Substitutions in a minibinder against a Paenibacillus histidine phosphatase family protein

The starting design is a 70-residue minibinder that lays two helices and a C-terminal tail against its target, a histidine phosphatase family protein from Paenibacillus. Structures and outcomes alike come from computer prediction, with nothing measured in an assay.

Target: MRSIGLVRHFRVVVRRPKRAWLTAEQFNAWMDLYDYADIEPADFDPNGQEWDECISSDLPRAAATAGGIFSGTVRYTDKLREIKFAAVNLPGVRLHYNLWLLLGRLAWYFGHRSQPEGRQATEHRAREVADLLQTEYSAANVLTVTHGAFMQVLVKELRTRGYKGSRILHPRNGKLYLFQFEGD

Starting design: DDDDELEEMRKGAQIIKGFFMDLMKKKKKKAKKKGGDDDDIDEEVIRIMRKFLEELEETMEVMEKDEVLI

Structure prediction before any mutation:
Amino acid sequence: MRSIGLVRHFRVVVRRPKRAWLTAEQFNAWMDLYDYADIEPADFDPNGQEWDECISSDLPRAAATAGGIFSGTVRYTDKLREIKFAAVNLPGVRLHYNLWLLLGRLAWYFGHRSQPEGRQATEHRAREVADLLQTEYSAANVLTVTHGAFMQVLVKELRTRGYKGSRILHPRNGKLYLFQFEGD
Amino acid sequence: DDDDELEEMRKGAQIIKGFFMDLMKKKKKKAKKKGGDDDDIDEEVIRIMRKFLEELEETMEVMEKDEVLI
């Protein structure tokens, strides 16, 4: 039986801005700090099974998580990276960093030029990841360490391919989400 | 304080609503230029509006828990 285990990286330990309400420039700078910050290790529940392989986003927070939850050799790919969000250009506006992220997600959905990566590009790399899982890892129970927003796109692709798994409204840090092909 | 945070949240919500509505307006205009059927366009708008409201609710929950959306 082949299982795909999706894991969002452990919680990132990053200094919150003293004022959470940021300009676009301050938000982009804070995103750089977030990208390179350490994670807070936590207990990992492997759902009572052994995992044969692990693939991970190459971003530091995901790589550190993968190294903490899998004892074998971890393989890395940039195709599992988080969607690259940037501030929408709103001169003089201050927003909470999660509101900047919401704007970025809307902009990403619509293919707005403010975002380095649009929805079509993200969906394409989710298809590439799903292809990889179904070919290179077809005979393995594989842990797949990734990020919150990208996980949602990958889950949608896996479901289209006939994988079954729990509904994920907001991926929790370090939680295992199990997906299995319906024909198994 | 709580009153200051609520006012900043309301301002942020209005900015996000305005940005979303502008994107929807441009999308509808583009679809009509390509000869899209008005009923199909309206159905797509409703679907996107529902998705936006779900995203907004999730974002509020994430902020209340002092988490990061990504």

The binder's first helix rests on target W21 and a nonpolar surface that includes L99, L102, L103, L106 and F110. Its second runs past target Y109, R105, N98 and H170. The tail hydrogen-bonds through its backbone and ends among target M31, Y34, E82, F85 and L101. Every substitution is in the binder, and each trial is compared with the parent sequence, the best design up to that point.

Trial 1. I48T+F52Y alters the second helix, where I48 touches target Y109 and F110, and F52 touches L106. The predicted result is a large loss of affinity. T48 keeps only Y109, while Y52 contacts L102, R105 and L106 and hydrogen-bonds to the R105 backbone. Binder T59, M63 and D66 each lose a contact, so accommodating the tyrosine hydroxyl may shift the helix.

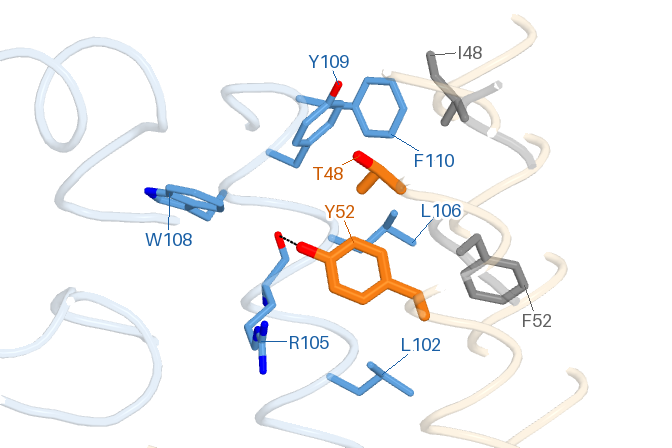
I48T+F52Y near target R105, L106, Y109 and F110, with old side chains gray, new ones orange and target residues blue. These views use one predicted model apiece and draw its polar contacts as dashes; only those that persist from model to model count as bonds in the text.

Trial 2. F20L+I48H replaces two residues that share target F110, with F20 also touching L106 and I48 touching Y109. The variant is predicted to bind far less avidly than the parent sequence. No reliable placement emerges. Removing an aromatic ring while adding a polar one nearby may disrupt this hydrophobic patch.

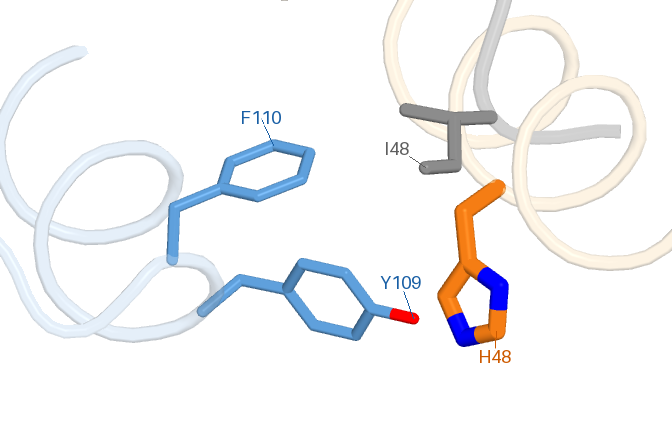
I48H beside target Y109 and F110.

Trial 3. E55A+E67Y changes E55, which forms a salt bridge with target R105, and tail residue E67, whose backbone bonds to target N98. The pair makes for a much worse binder in the model. Its position on the target is uncertain. Alanine cannot pair with arginine, a plausible cost, though the tyrosine may also contribute.

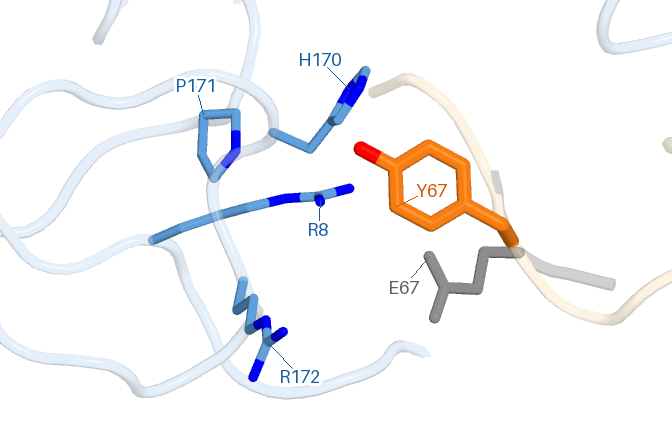
E67Y with target R8, H170 and R172.

Trial 4. K51F+M63I falls in the second helix, where K51 lies against target Y109 and M63 against H96, N98 and L99. The variant shows improved predicted binding and becomes the parent sequence. F51 reaches L106, W108 and Y109, while I63 retains N98 and L99. A phenyl ring plausibly suits that aromatic, nonpolar surface better than lysine does, but neither substitution is tested alone.

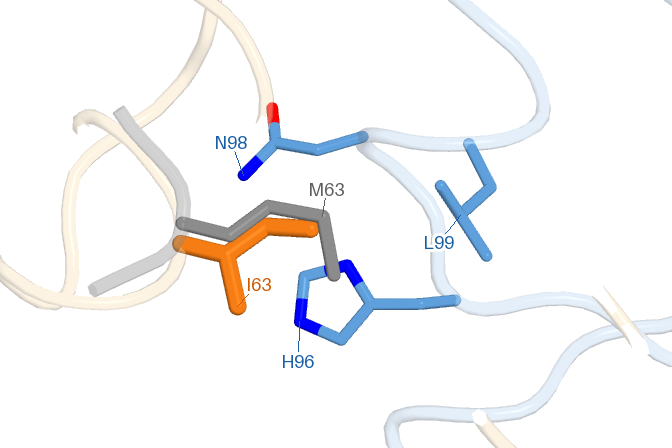
M63I among target H96, N98 and L99.

Trial 5. M24L+E58I changes M24, which touches target F110, and E58, which in this parent contacts H170 and forms a salt bridge with R105. Predicted affinity rises, and both substitutions are carried forward. L24 only grazes F110, I58 lies against L169 and H170, and binder I63 picks up H96. The added nonpolar contact may outweigh the lost salt bridge.

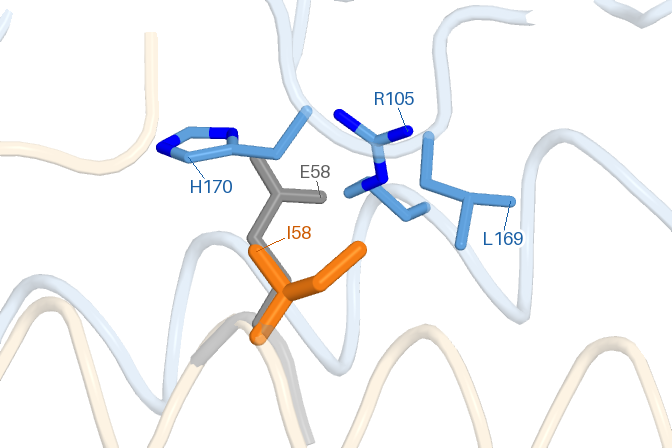
E58I with target R105, L169 and H170.

Trial 6. M9T+K27E+V68P+I70A spans both ends of the binder. M9 touches target W21 and L99, and K27 touches F110 near the like charge of R119. V68 contacts W30 and Y34, I70 contacts M31, Y34, E82, F85 and L101, and both backbones bond to R8. This variant is expected to bind far less avidly. T9 scarcely reaches W21, both tail bonds to R8 vanish, and A70 keeps only a backbone bond to Y34. Loosened anchors at both ends probably outweigh any charge relief from E27.

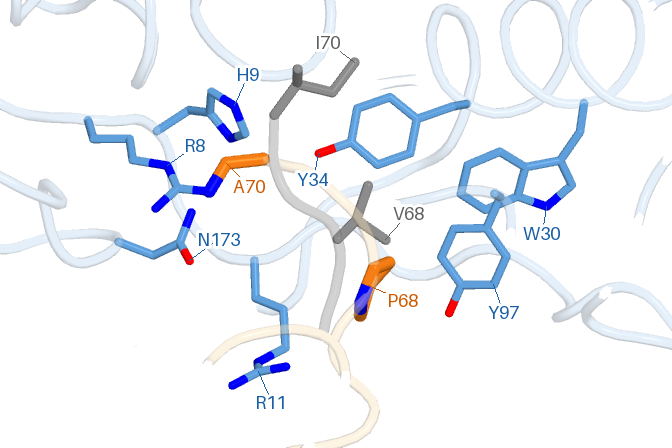
V68P and I70A near target R8, W30 and Y34.

Trial 7. I16A+I70V shortens I16, which lies on target L99, L102 and L103, and the terminal I70 in its pocket. Binding is modelled as about unchanged, and the parent sequence stays. A16 makes only faint contacts. V70 loses M31 but keeps the other pocket contacts and both backbone bonds, which suggests that valine still fills the site adequately.

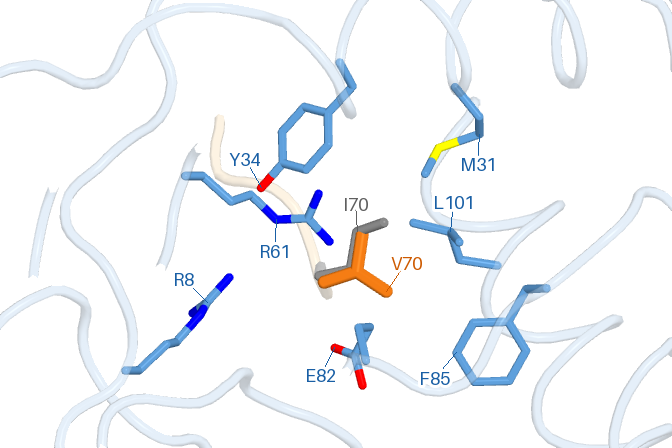
I70V among target M31, Y34, E82, F85 and L101.

Trial 8. I63G+L69G removes two side chains. I63 touches target H96, N98 and L99, while L69 touches L101 and bonds through its backbone to N98. The variant shows reduced binding in the prediction. G63 hardly meets N98, G69 bonds to R105 instead, and binder T59 loses N98 and L102. Lost packing and glycine's flexibility probably loosen the junction of helix and tail.

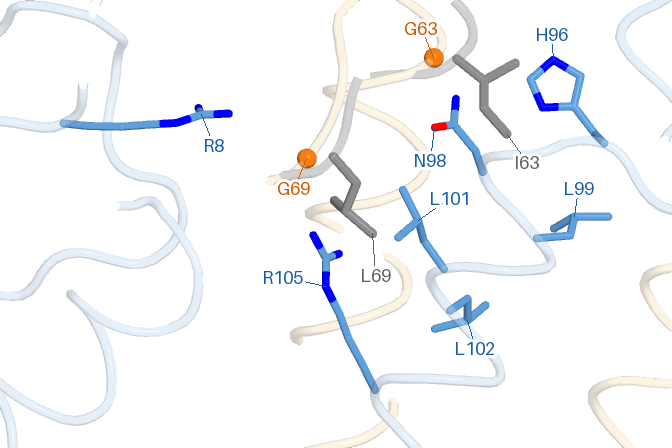
I63G and L69G near target H96, N98, L99, L101 and R105.

Trial 9. I16L+E67Y revisits I16, on the three target leucines, and E67, with its backbone bond to target N98. Computed affinity drops sharply. L16 keeps L102 and L103, while Y67 preserves the bond and adds contact with R11. These modest changes do not explain the drop, although E67Y is shared with trial 3.

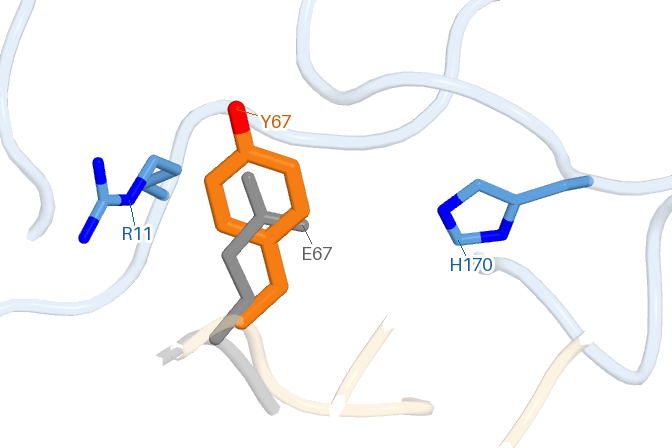
E67Y beside target R11 and H170.

Trial 10. I15L+F52M changes I15, which in this parent only brushes target L90, V93 and L95, and F52, which rests on L106. The variant is predicted to bind less avidly. L15 contacts V93 and M52 still meets L106, so the contacts offer no clear cause. Flexible methionine may fill the space less well than a rigid ring.

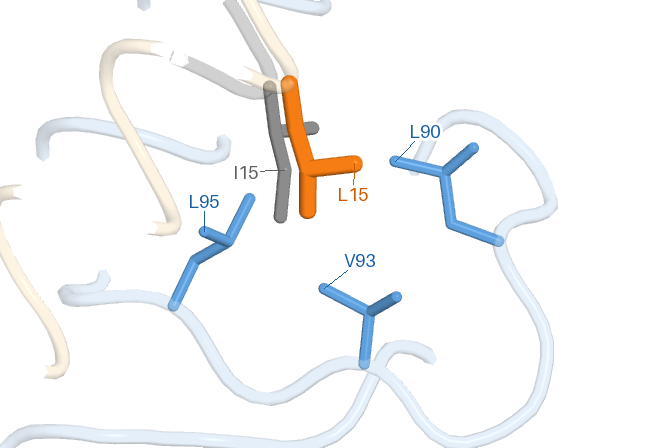
I15L near target L90, V93 and L95.

Trial 11. In E5V+K27Q+I63E+L69M, the original E5 grazes target W21, K27 touches F110, I63 covers H96, N98 and L99, and L69 meets N98 and L101. Together these make for a far worse predicted binder. The model finds no dependable pose. A carboxylate beside target L99 is a plausible liability, but any of the four substitutions could contribute.

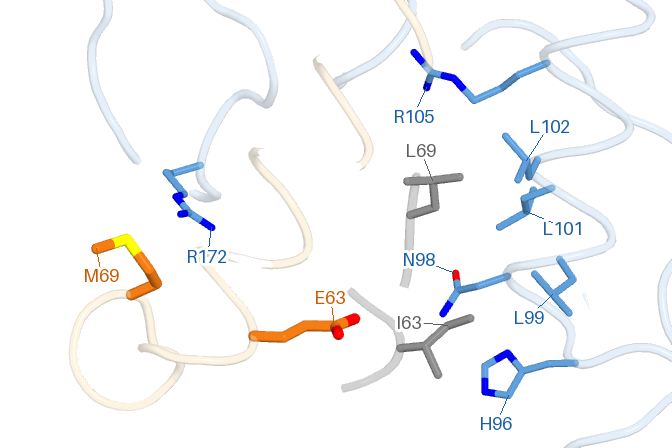
I63E and L69M, overlaid on the parent's pose, near target H96, N98, L99 and L101.

Trial 12. G12A+I58S changes G12, in faint contact with target L95 and L99, and I58, which lies on L169 and H170. The variant shows essentially unchanged predicted binding and is not kept. A12 touches W21, and S58 retains only H170. Either the L169 contact matters little or the alanine compensates for its loss.

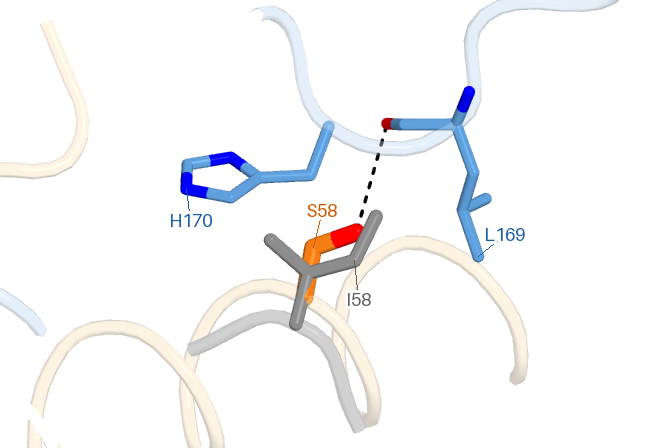
I58S beside target L169 and H170.

Trial 13. M9K+F19Y+E67Q+I70Y alters M9 on target W21 and L99, F19 among V88, L103, A107 and H112, E67 at N98, and I70 in its pocket. A large loss of affinity is predicted. No trustworthy arrangement results. Polar groups at positions 9 and 19 may suit their largely nonpolar surroundings poorly, and tyrosine may overfill the terminal pocket.

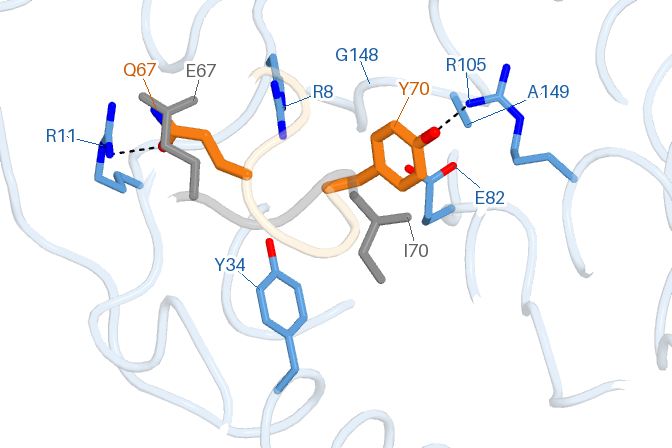
E67Q and I70Y with target R8, R11, Y34, E82 and R105.

Trial 14. I63R+K65V replaces I63, on target H96, N98 and L99, and K65, near the like charge of target R172. The variant is expected to bind much less avidly. R63 only skims N98, V65 finds no lasting partner, and binder L69 loses its bond to N98. As with glycine and glutamate, the loss fits a preference for a hydrophobic side chain at position 63.

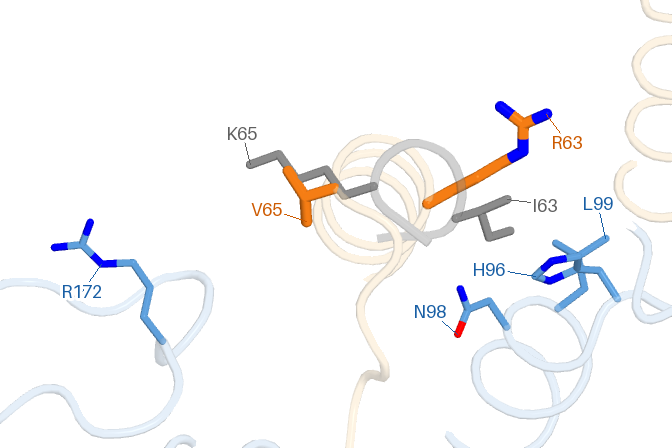
I63R and K65V near target H96, N98, L99 and R172.

Trial 15. F19L+L24N+E55K+L56Y changes F19, among target V88, L103, A107 and H112, and E55, paired with R105. The original L24 and L56 lightly touch F110 and L102, respectively. The combination makes for a far worse binder in the model. It cannot be placed with any certainty. K55 would face a like charge and L19 offers less surface than phenylalanine, either of which could be costly.

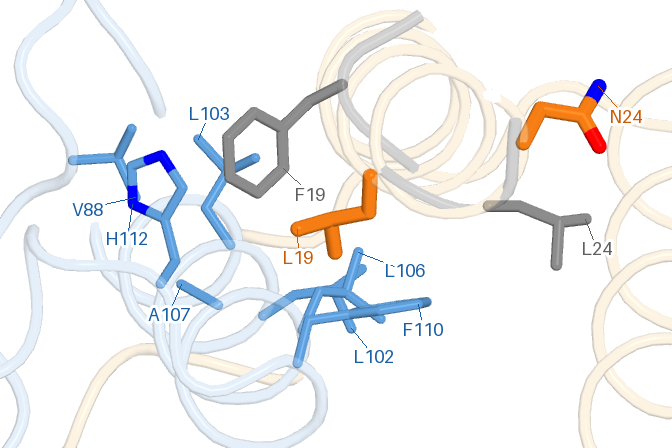
F19L and L24N, overlaid on the parent's pose, near target V88, L103, A107, F110 and H112.

Trial 16. I16A+G36M+V45A+I48S changes I16, on target L99, L102 and L103, and I48, on Y109 and F110. Loop residue G36 and helix residue V45 have no persistent target contact. The variant shows improved predicted binding and is carried forward. A16 touches the target only lightly, S48 keeps F110, and M36 and A45 stay clear. Binder L23 gains L106 and H112, so smaller side chains may let the helices settle closer, though no single substitution can be credited.

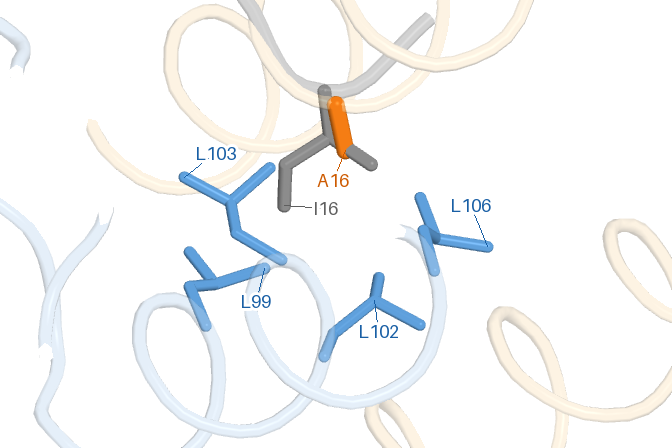
I16A with target L99, L102, L103 and L106.

The best design overall is that of trial 16, which combines I16A+M24L+G36M+V45A+I48S+K51F+E58I+M63I. Its modelled interface is confident, and it is predicted to bind far better than the starting design.

Final design: DDDDELEEMRKGAQIAKGFFMDLLKKKKKKAKKKGMDDDDIDEEAIRSMRFFLEELEITMEVIEKDEVLI

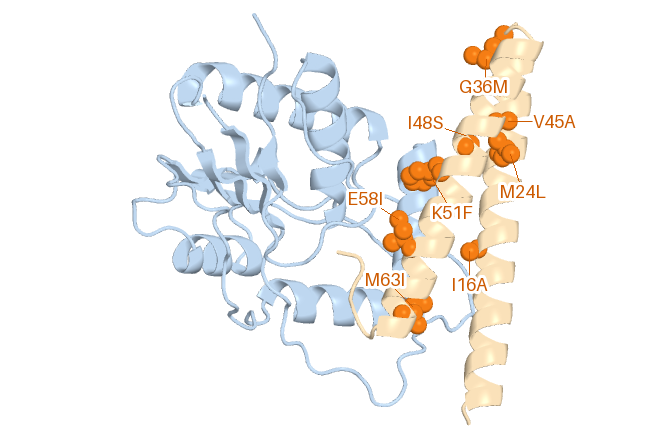
The whole final complex, with the target pale blue, the binder pale orange and side chains that differ from the start as orange spheres.

Because every trial combines substitutions, the preferences at single positions are inferences. The predictions favor a nonpolar, aromatic face over the target surface from L103 to F110, built from binder F19, F20, L23, F51 and F52. They also favor methionine at binder position 9 against target W21, an acid at 55 opposite target R105, and a hydrophobe such as isoleucine at 63 beside target H96 and N98. The tail does best with E67, V68 and L69 intact, its backbone bonded to target R8, Y34 and N98, and isoleucine or valine filling the pocket at position 70.

Bulk is not needed everywhere, since alanine at binder position 16 and serine at 48 or 58 are tolerated in the combinations tried. The changes to avoid, on these predictions, are replacing the phenylalanines at 19, 20 or 52, removing or reversing the charge at 55, placing glycine or a charge at 63, putting tyrosine at 67, and making the terminal side chain very small or very large.